Redesigning an antibody Fv against a Bacillota metallopeptidase family protein

The target was a metallopeptidase family protein from Bacillota: MMLSIERVNQLLDEAVEDYPPQLLRQLTGGIVLLEDTVPDPDAGAEVYVLGEYCWDGLGRYIRLYYGSFAAVLSQEPEEVWAEELRRTLRHELTHHVEGLAGERSLERRDARQLEAFRSAGAYPPGGAGEEA

The starting Fv, with its heavy and light chains each numbered sequentially, was: VH: DVQLQESGPSLVKPSQTLSLTCSVTGDSDDGDVWSWIRKFPGNRLEYMGYVDDLGFTFYNPSLKSRISITRDTSKNQYYLDLNSVTTEDTATYYCANIVRQYWGQGTLVTVSA VL: DIVLTQSPATLSVTPGNSVSLSCRASQSVRSDVHWYQQKSHESPRLLIKYSSKRLSGIPSRFRGRGRGTRFRLSINSVETEDFGMYFCQQTNYSSVTFGGGTKLEIK

Predicted structure:
């Protein structure tokens, strides 16, 4: 079934309740659900990016792509949508936890990779800024 | 409660380095991003760059060869250095934690011979 | 560089009426447009992030929408404290650019 973005946002709110508030406070840009559908630039047709961990002048934040969820899950029951949202959120929060553990060289490398994708137009921008 | 205050010279000569300090009072959170933004005469804004709590920086590519943003965590201050200024760098300079809505009052820096 | 074109440059409105401010990008910036307000003699402040997400403490009369190349900020029932400059900003590209601004003034 096709869930509305409003219903998916409700499911996301429920999924977020699983996590300690201090972890979410440190995610200063928050968690955003965007309407975009994002094809995976490194995969074949019908492969989509569901979420990503980003870092820029607005802070560290998680993007979830409603259009991508809809493209993958349009024929699935609501419980599958909820499960996939939780899985995706946990995956992106793992990246956040790695960043908090002081992986500075990794975070800088990721910023360079994101800039390369922005230049090529193959990967959605919104990641870490360019290094000094 | 967090407050930011810019300090530094109000007049800088061309070819010199513009150096500003942002002093932060109050408690900050982990993961904060400390930005510099400037407003030119004629109300045009430019995002200059940031430094975060982990020491990562971002610089606008238009300024990349001239800009440095650093932080002294022991003094709870962060700094803007802009090299080789010209009269086109005349602007009001703001330091900010944009997402948390903490902004300095802004400081006008005039670049003039 | 990504150019953000804001229109109109000036918008005169009687308090209580509603307005809509436009921001157009020279190429797609997806949903990565943010709206700032700057009142006379004040520092800027962020109102809306990622096209439609209001920051805490921003009145519900401010609403953002759009994606791709066309974005709008709506203010329902403009209040006297709303007059000032409004800027859109994109962060989809590393150049990070602002629009030229719209001045909202009393009619």
């Amino acid at each position: 079934m096709m869930l509305s973005i409003e219903r998916v946002n409700q499911l996301l709110d429920e999924a977020v309740e699983d996590y300690p508030p201090q972890l979410l406070r440190q995610l200063t840009g928050g968690i955003v659900l965007l309407e975009d559908t994002v094809p995976d630039p490194d995969a074949g047709a019908e492969v989509y990016v569901l979420g990503e961990y980003c870092w820029d002048g607005l802070g560290r934040y998680i993007r979830l792509y409603y259009g991508s969820f809809a493209a993958v899950l349009s024929q699935e029951p609501e419980e599958v949508w909820a499960e996939e949202l939780r899985r995706t959120l946990r995956h992106e929060l793992t990246h956040h936890v790695e960043g908090l553990a002081g992986e500075r060289s990794l975070e800088r490398r990721d910023a360079r990779q994101l800039e390369a994708f922005r230049s090529a137009g193959a990967y959605p921008p919104g990641g870490a800024g360019e290094e000094a | 409660d967090v407050q930011l205050q810019e300090s530094g010279p109000s007049l800088v000569k061309p070819s010199q380095t513009l150096s500003l300090t942002c002093s932060v009072t109050g408690d900050s959170d982990d993961g904060d991003v400390w930005s510099w933004i400037r407003k030119f005469p004629g109300n045009r804004l430019e995002y200059m760059g940031y430094v975060d709590d982990l020491g990562f920086t971002f610089y606008n590519p238009s300024l990349k060869s001239r800009i440095s943003i650093t932080r002294d965590t022991s003094k709870n201050q962060y700094y803007l250095d802009l090299n080789s200024v010209t009269t086109e760098d005349t602007a009001t300079y703001y330091c900010a934690n944009i997402v948390r809505q903490y902004w300095g009052q802004g400081t006008l820096v005039t670049v003039s011979a | 560089d990504i150019v953000l074109t804001q229109s109109p440059a000036t918008l005169s409105v009687t308090p209580g009426n509603s307005v809509s401010l436009s921001c157009r990008a020279s190429q797609s910036v997806r949903s990565d447009v943010h709206w700032y307000q700057q009142k006379s003699h004040e520092s800027p402040r962020l109102l809306i992030k990622y096209s439609s997400k209001r920051l805490s403490g921003i009145p519900s009369r401010f609403r953002g929408r759009g994606r791709g190349t066309r974005f709008r900020l709506s203010i329902n029932s403009v209040e006297t404290e709303d007059f000032g400059m409004y800027f859109c900003q994109q962060t989809n590209y590393s150049s990070v650019t602002f629009g030229g601004g719209t001045k909202l003034e009393i009619k």

All structures and changes in binding described here were predicted by computer, and none was measured in the laboratory.

The first step paired heavy F56Y with light S94F, and the variant was predicted to underperform the starting design, which remained the reference. In CDR-H2, heavy F56 had rested against target W55 and R104, whereas the tyrosine lay against target R60 and L106. Light 94 made no lasting contact in either form. The Fv shifted, forming hydrogen bonds elsewhere but losing the backbone bond between heavy G31 and target T28. Neither replacement could be blamed alone.

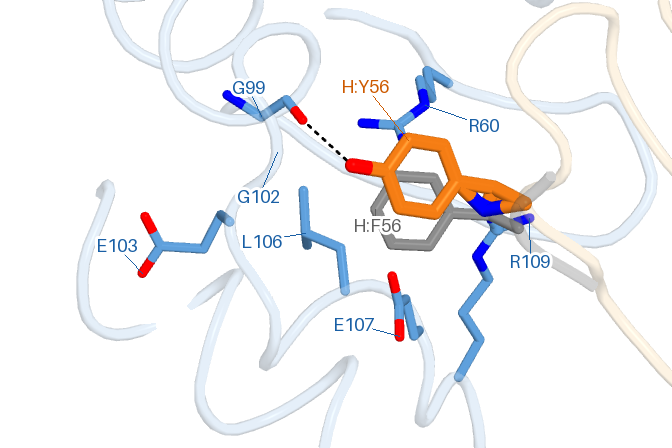
Heavy F56Y near target R60 and L106, with the old binder laid onto the new pose, the old side chain in gray, the new one in orange and target residues in blue. These views use one predicted model apiece and draw its polar contacts as dashes; a bond that most other predictions lack is treated as absent in the text.

When heavy V33W was introduced in step 2, the predicted complex was weaker. This CDR-H1 valine had sat against target G57 and G59, and with tryptophan the Fv could no longer be placed reliably. Glycines let a partner approach the backbone closely, so there may have been no room for an indole ring. The valine was kept.

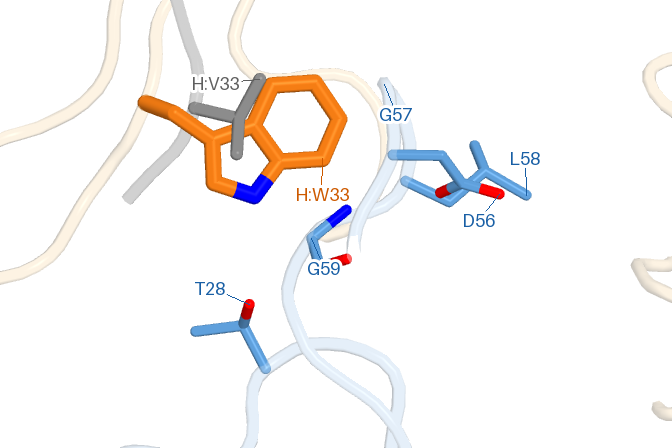
Heavy V33W laid onto the earlier pose, beside target T28 and D56 to G59.

The heavy G55L variant of step 3 was judged an impaired binder in the prediction and was set aside. The CDR-H2 glycine had only grazed target R104, and the variant had no dependable pose. Glycine permits backbone turns that leucine adopts poorly, so a change in loop shape was one possible cause.

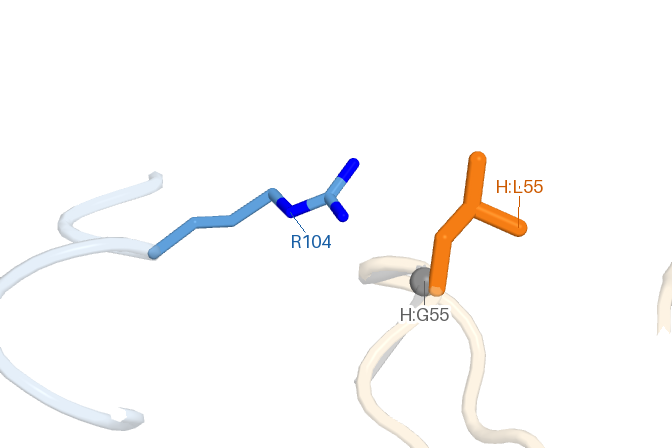
Heavy G55L laid onto the earlier pose, beside target R104.

Step 4 combined light S31G, Y50F and K53R, giving a binder expected to be on par with the reference. Light F50 lost the tyrosine's hydrogen bond to target Y61 but kept its packing against target V32, L34, L58 and Y61, suggesting that the hydroxyl was dispensable. Light R53 gave up the lysine's contact with target V32, and light G31 remained at the fringe near target D36. A new hydrogen bond from heavy Y50 to the backbone of target W55 may have offset the losses. The reference was unchanged.

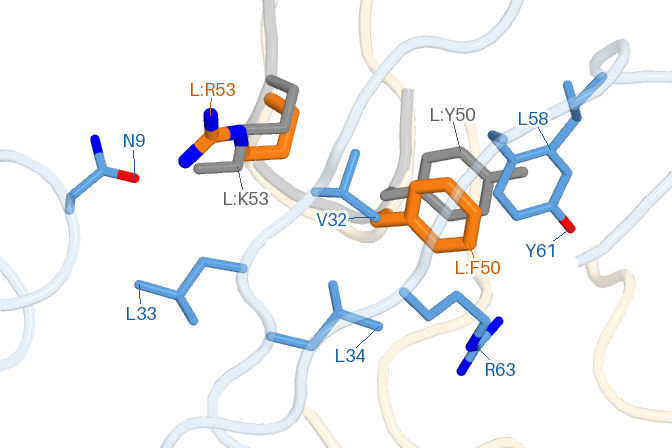
Light Y50F and K53R with target N9, V32, L33, L34, L58 and Y61.

In step 5, heavy D29F and L54Y together were computed to fall short of the reference, and both were dropped. Heavy 29 found no stable partner before or after. Heavy L54 had made a backbone hydrogen bond with target R104, while the tyrosine leaned on target Q26 in a shifted pose. As in step 1, heavy G31, V33 and Y50 lost their respective contacts with target T28, G57 and D56, and the new contacts apparently did not compensate.

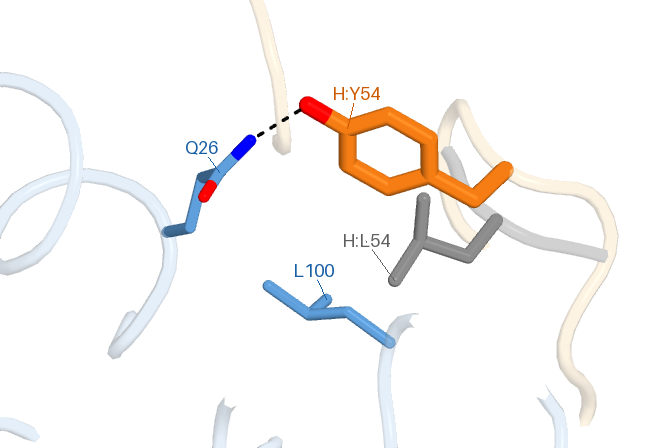
Heavy L54Y near target Q26 and L100, with the old binder laid onto the new pose.

When step 6 introduced heavy G55T, heavy F56M and light S94Y, the modelled complex was weaker, and the reference stood. The pose was too uncertain to show what became of the packing between heavy 56 and target W55 and R104. Losing heavy G55 had now twice coincided with such uncertainty, although here the other replacements could also have contributed.

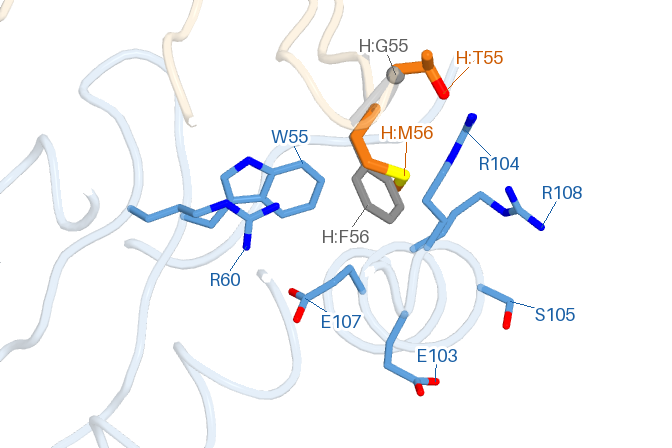
Heavy F56M and G55T laid onto the earlier pose, near target W55, R60 and R104.

Step 7 tested heavy F56G with heavy I98L, and the predicted verdict was a greatly improved binder. The glycine gave up the ring's contacts with target W55 and R104, and the CDR-H3 leucine only brushed target G57 and L58, so local contacts did not explain the gain. The Fv settled differently, however, bringing heavy V99 against target T28, light R30 against target V38 and light T91 against target L58. Light K49 and Y50 lost their hydrogen bonds, and the latter also left target L58. Removing the ring may have allowed a better overall fit, but neither replacement was tested alone. The variant became the reference.

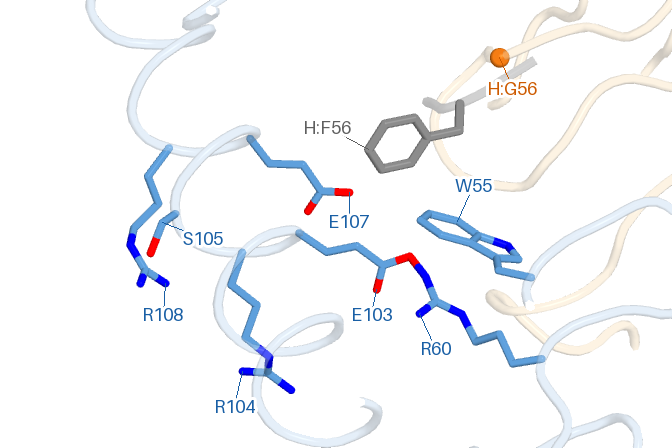
Heavy F56G with target W55, R60, E103 and R104.

Heavy V99P, in step 8, gave a binder predicted to be better than the reference and was carried forward. Like the valine, the proline nestled against target T28 and L58, while elsewhere a backbone hydrogen bond between light S31 and target D36 disappeared. With no new contact to credit, a plausible explanation was that proline restrained CDR-H3 in a suitable shape while preserving a compact nonpolar surface.

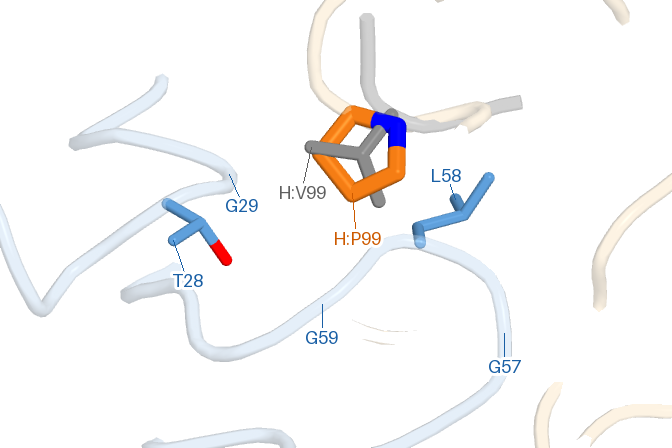
Heavy V99P beside target T28, G29 and G57 to G59.

The replacements of step 9, heavy P99Q and light S51A, were predicted to underperform the reference and were not retained. The glutamine still met target T28 and L58 and also reached target G59, while light 51 stayed out of contact. Touching more of the target was therefore not enough. A long, flexible amide may have been costly to bury beside a leucine.

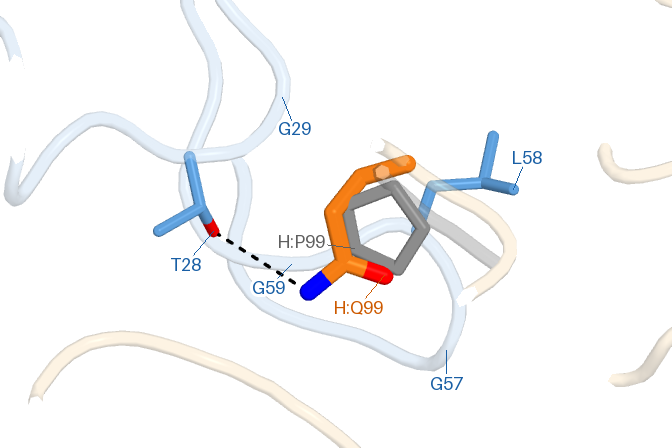
Heavy P99Q beside target T28, G29 and G57 to G59.

With heavy D32P, heavy Y50N and light R30Y introduced in step 10, the predicted complex was much weaker. In a shifted pose, heavy P32 closed in on target T28 and light Y30 on target D36 and V38, where their predecessors had made only glancing contact. Heavy N50, however, lost the tyrosine's packing against target D56 and G57. Either that loss or the movement might have mattered, and the effects could not be separated. All three replacements were discarded.

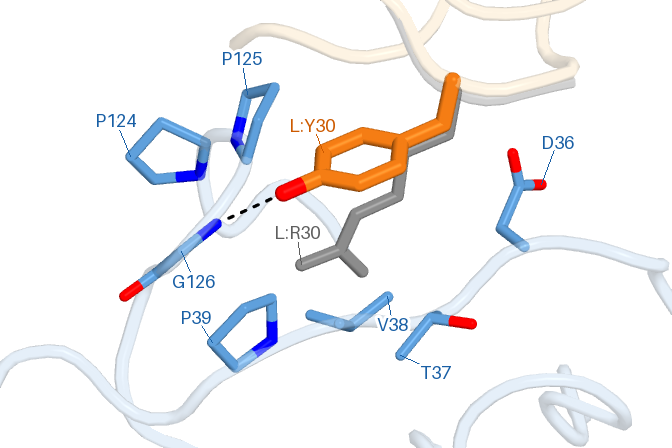
Light R30Y near target D36 to P39, with the old binder laid onto the new pose.

Step 11 examined light S51A alone, and the prediction was an equivalent binder. Neither serine nor alanine at this CDR-L2 position engaged the target, and the reference kept its serine. This result pointed to heavy P99Q as the probable cause of the decline in step 9.

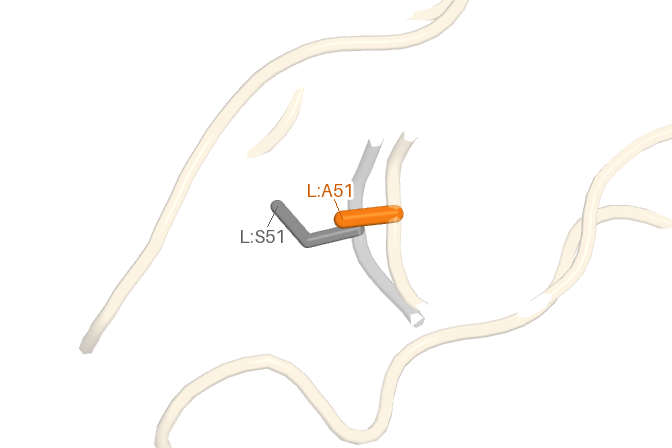
Light S51A, with no target residue close enough to be drawn.

Heavy G31P, light K53Q and light V96F, combined in step 12, gave a binder expected to be better than the reference. Heavy G31 had only skirted target T28 and R60, whereas the proline pressed against target Q26 and L100. In CDR-L3, light F96 reached target G57 and L58, where valine had made no lasting contact. Light Q53 lost the lysine's hydrogen bond to the backbone of target L33. Elsewhere, heavy D30 gained a salt bridge with target R25, and heavy L98 closed against target L58. Greater burial of nonpolar surface was a reasonable explanation, though no single replacement could take the credit. All three entered the reference.

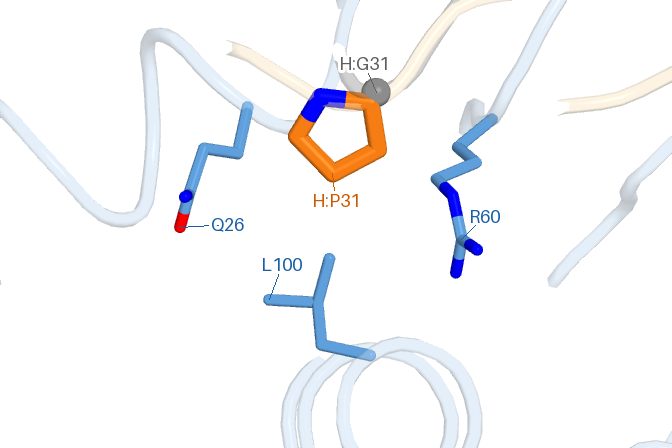
Heavy G31P near target Q26, R60 and L100, with the old binder laid onto the new pose.

In step 13, light T91I was computed to match the reference and was not adopted. Both threonine and isoleucine lay against target L58, and light H34 now joined them. That leucine was perhaps already covered well enough that extra nonpolar bulk added little.

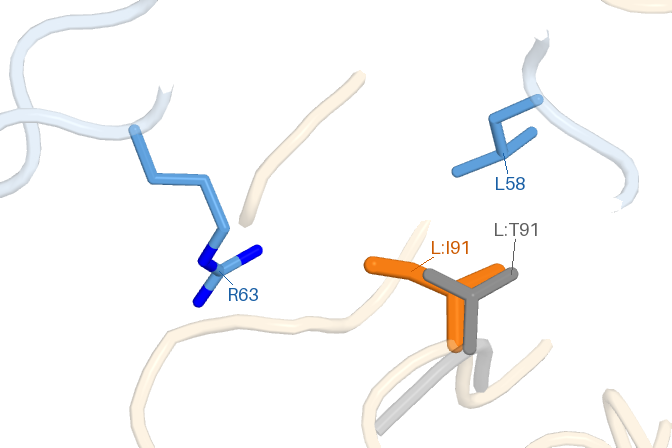
Light T91I with target L58 and R63.

When heavy Y50K was introduced in step 14, predicted binding was essentially no different, and the tyrosine stayed. Its ring had covered target D56 and G57, which the lysine scarcely reached, and no salt bridge appeared. An aromatic ring thus seemed unnecessary here, at least in this background, which cautioned against blaming step 10 on its loss alone.

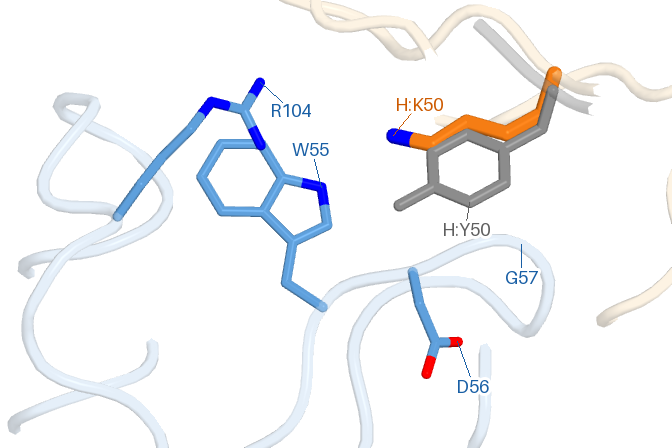
Heavy Y50K with target W55, D56, G57 and R104.

The variant of step 15 carried heavy P99A, light S52T and light N92R, and was predicted to be an equivalent binder. Heavy A99 kept the proline's contact with target T28 but lost that with target L58, and neither light position engaged the target before or after. A shift in pose brought heavy P31, V33 and R100 against target R60, G59 and T28, respectively, perhaps compensating for the smaller side chain. The reference was retained.

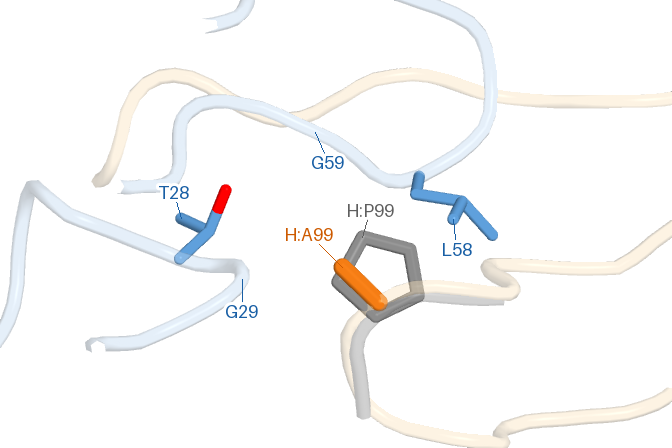
Heavy P99A near target T28, G29, L58 and G59, with the old binder laid onto the new pose.

The best design overall was that of step 12, which had a confidently modelled interface and was predicted to bind far better than the start. It carried heavy G31P, F56G, I98L and V99P together with light K53Q and V96F.

Its sequence was: VH: DVQLQESGPSLVKPSQTLSLTCSVTGDSDDPDVWSWIRKFPGNRLEYMGYVDDLGGTFYNPSLKSRISITRDTSKNQYYLDLNSVTTEDTATYYCANLPRQYWGQGTLVTVSA VL: DIVLTQSPATLSVTPGNSVSLSCRASQSVRSDVHWYQQKSHESPRLLIKYSSQRLSGIPSRFRGRGRGTRFRLSINSVETEDFGMYFCQQTNYSSFTFGGGTKLEIK

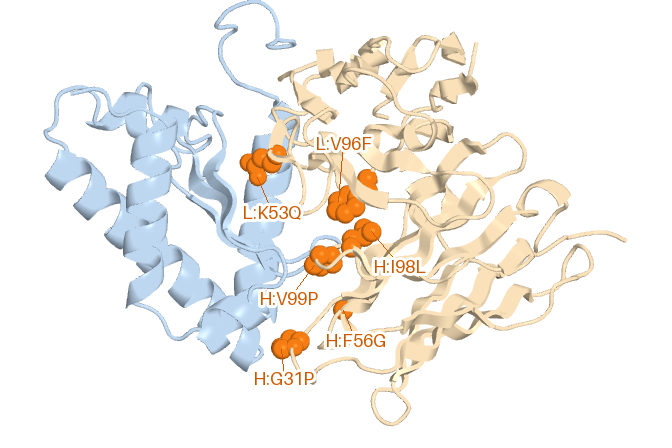
The whole final complex, with the target in pale blue, the binder in pale orange and the side chains that differ from the start as orange spheres.

Taken together, the predictions favored a nonpolar enclosure for the target loop around G57 and L58. Heavy V33, Y50, L98 and P99 and light T91 and F96 supplied it. Compact side chains suited heavy 33 and 99, while heavy 50 tolerated lysine and light 91 tolerated isoleucine. Around this center, heavy P31 met target Q26 and L100, heavy D52 and L54 lay against target W55, and the aromatic ring of light Y50 covered target V32 and L34.

The favored design also matched the surrounding charges, although these pairings were not tested individually. Aspartates at heavy 30, heavy 53 and light 32 formed salt bridges with target R25, R60 and R63, respectively. Light R67 paired with target E35, and light S31 made a hydrogen bond to target D36.

The predictions argued against tryptophan at heavy 33, glutamine at heavy 99 and replacing the glycine at heavy 55. Less certainly, because the changes came in combinations, they disfavored tyrosine at heavy 54 and large side chains at heavy 56. They favored glycines at both heavy 55 and 56, with close nonpolar packing concentrated around target L58.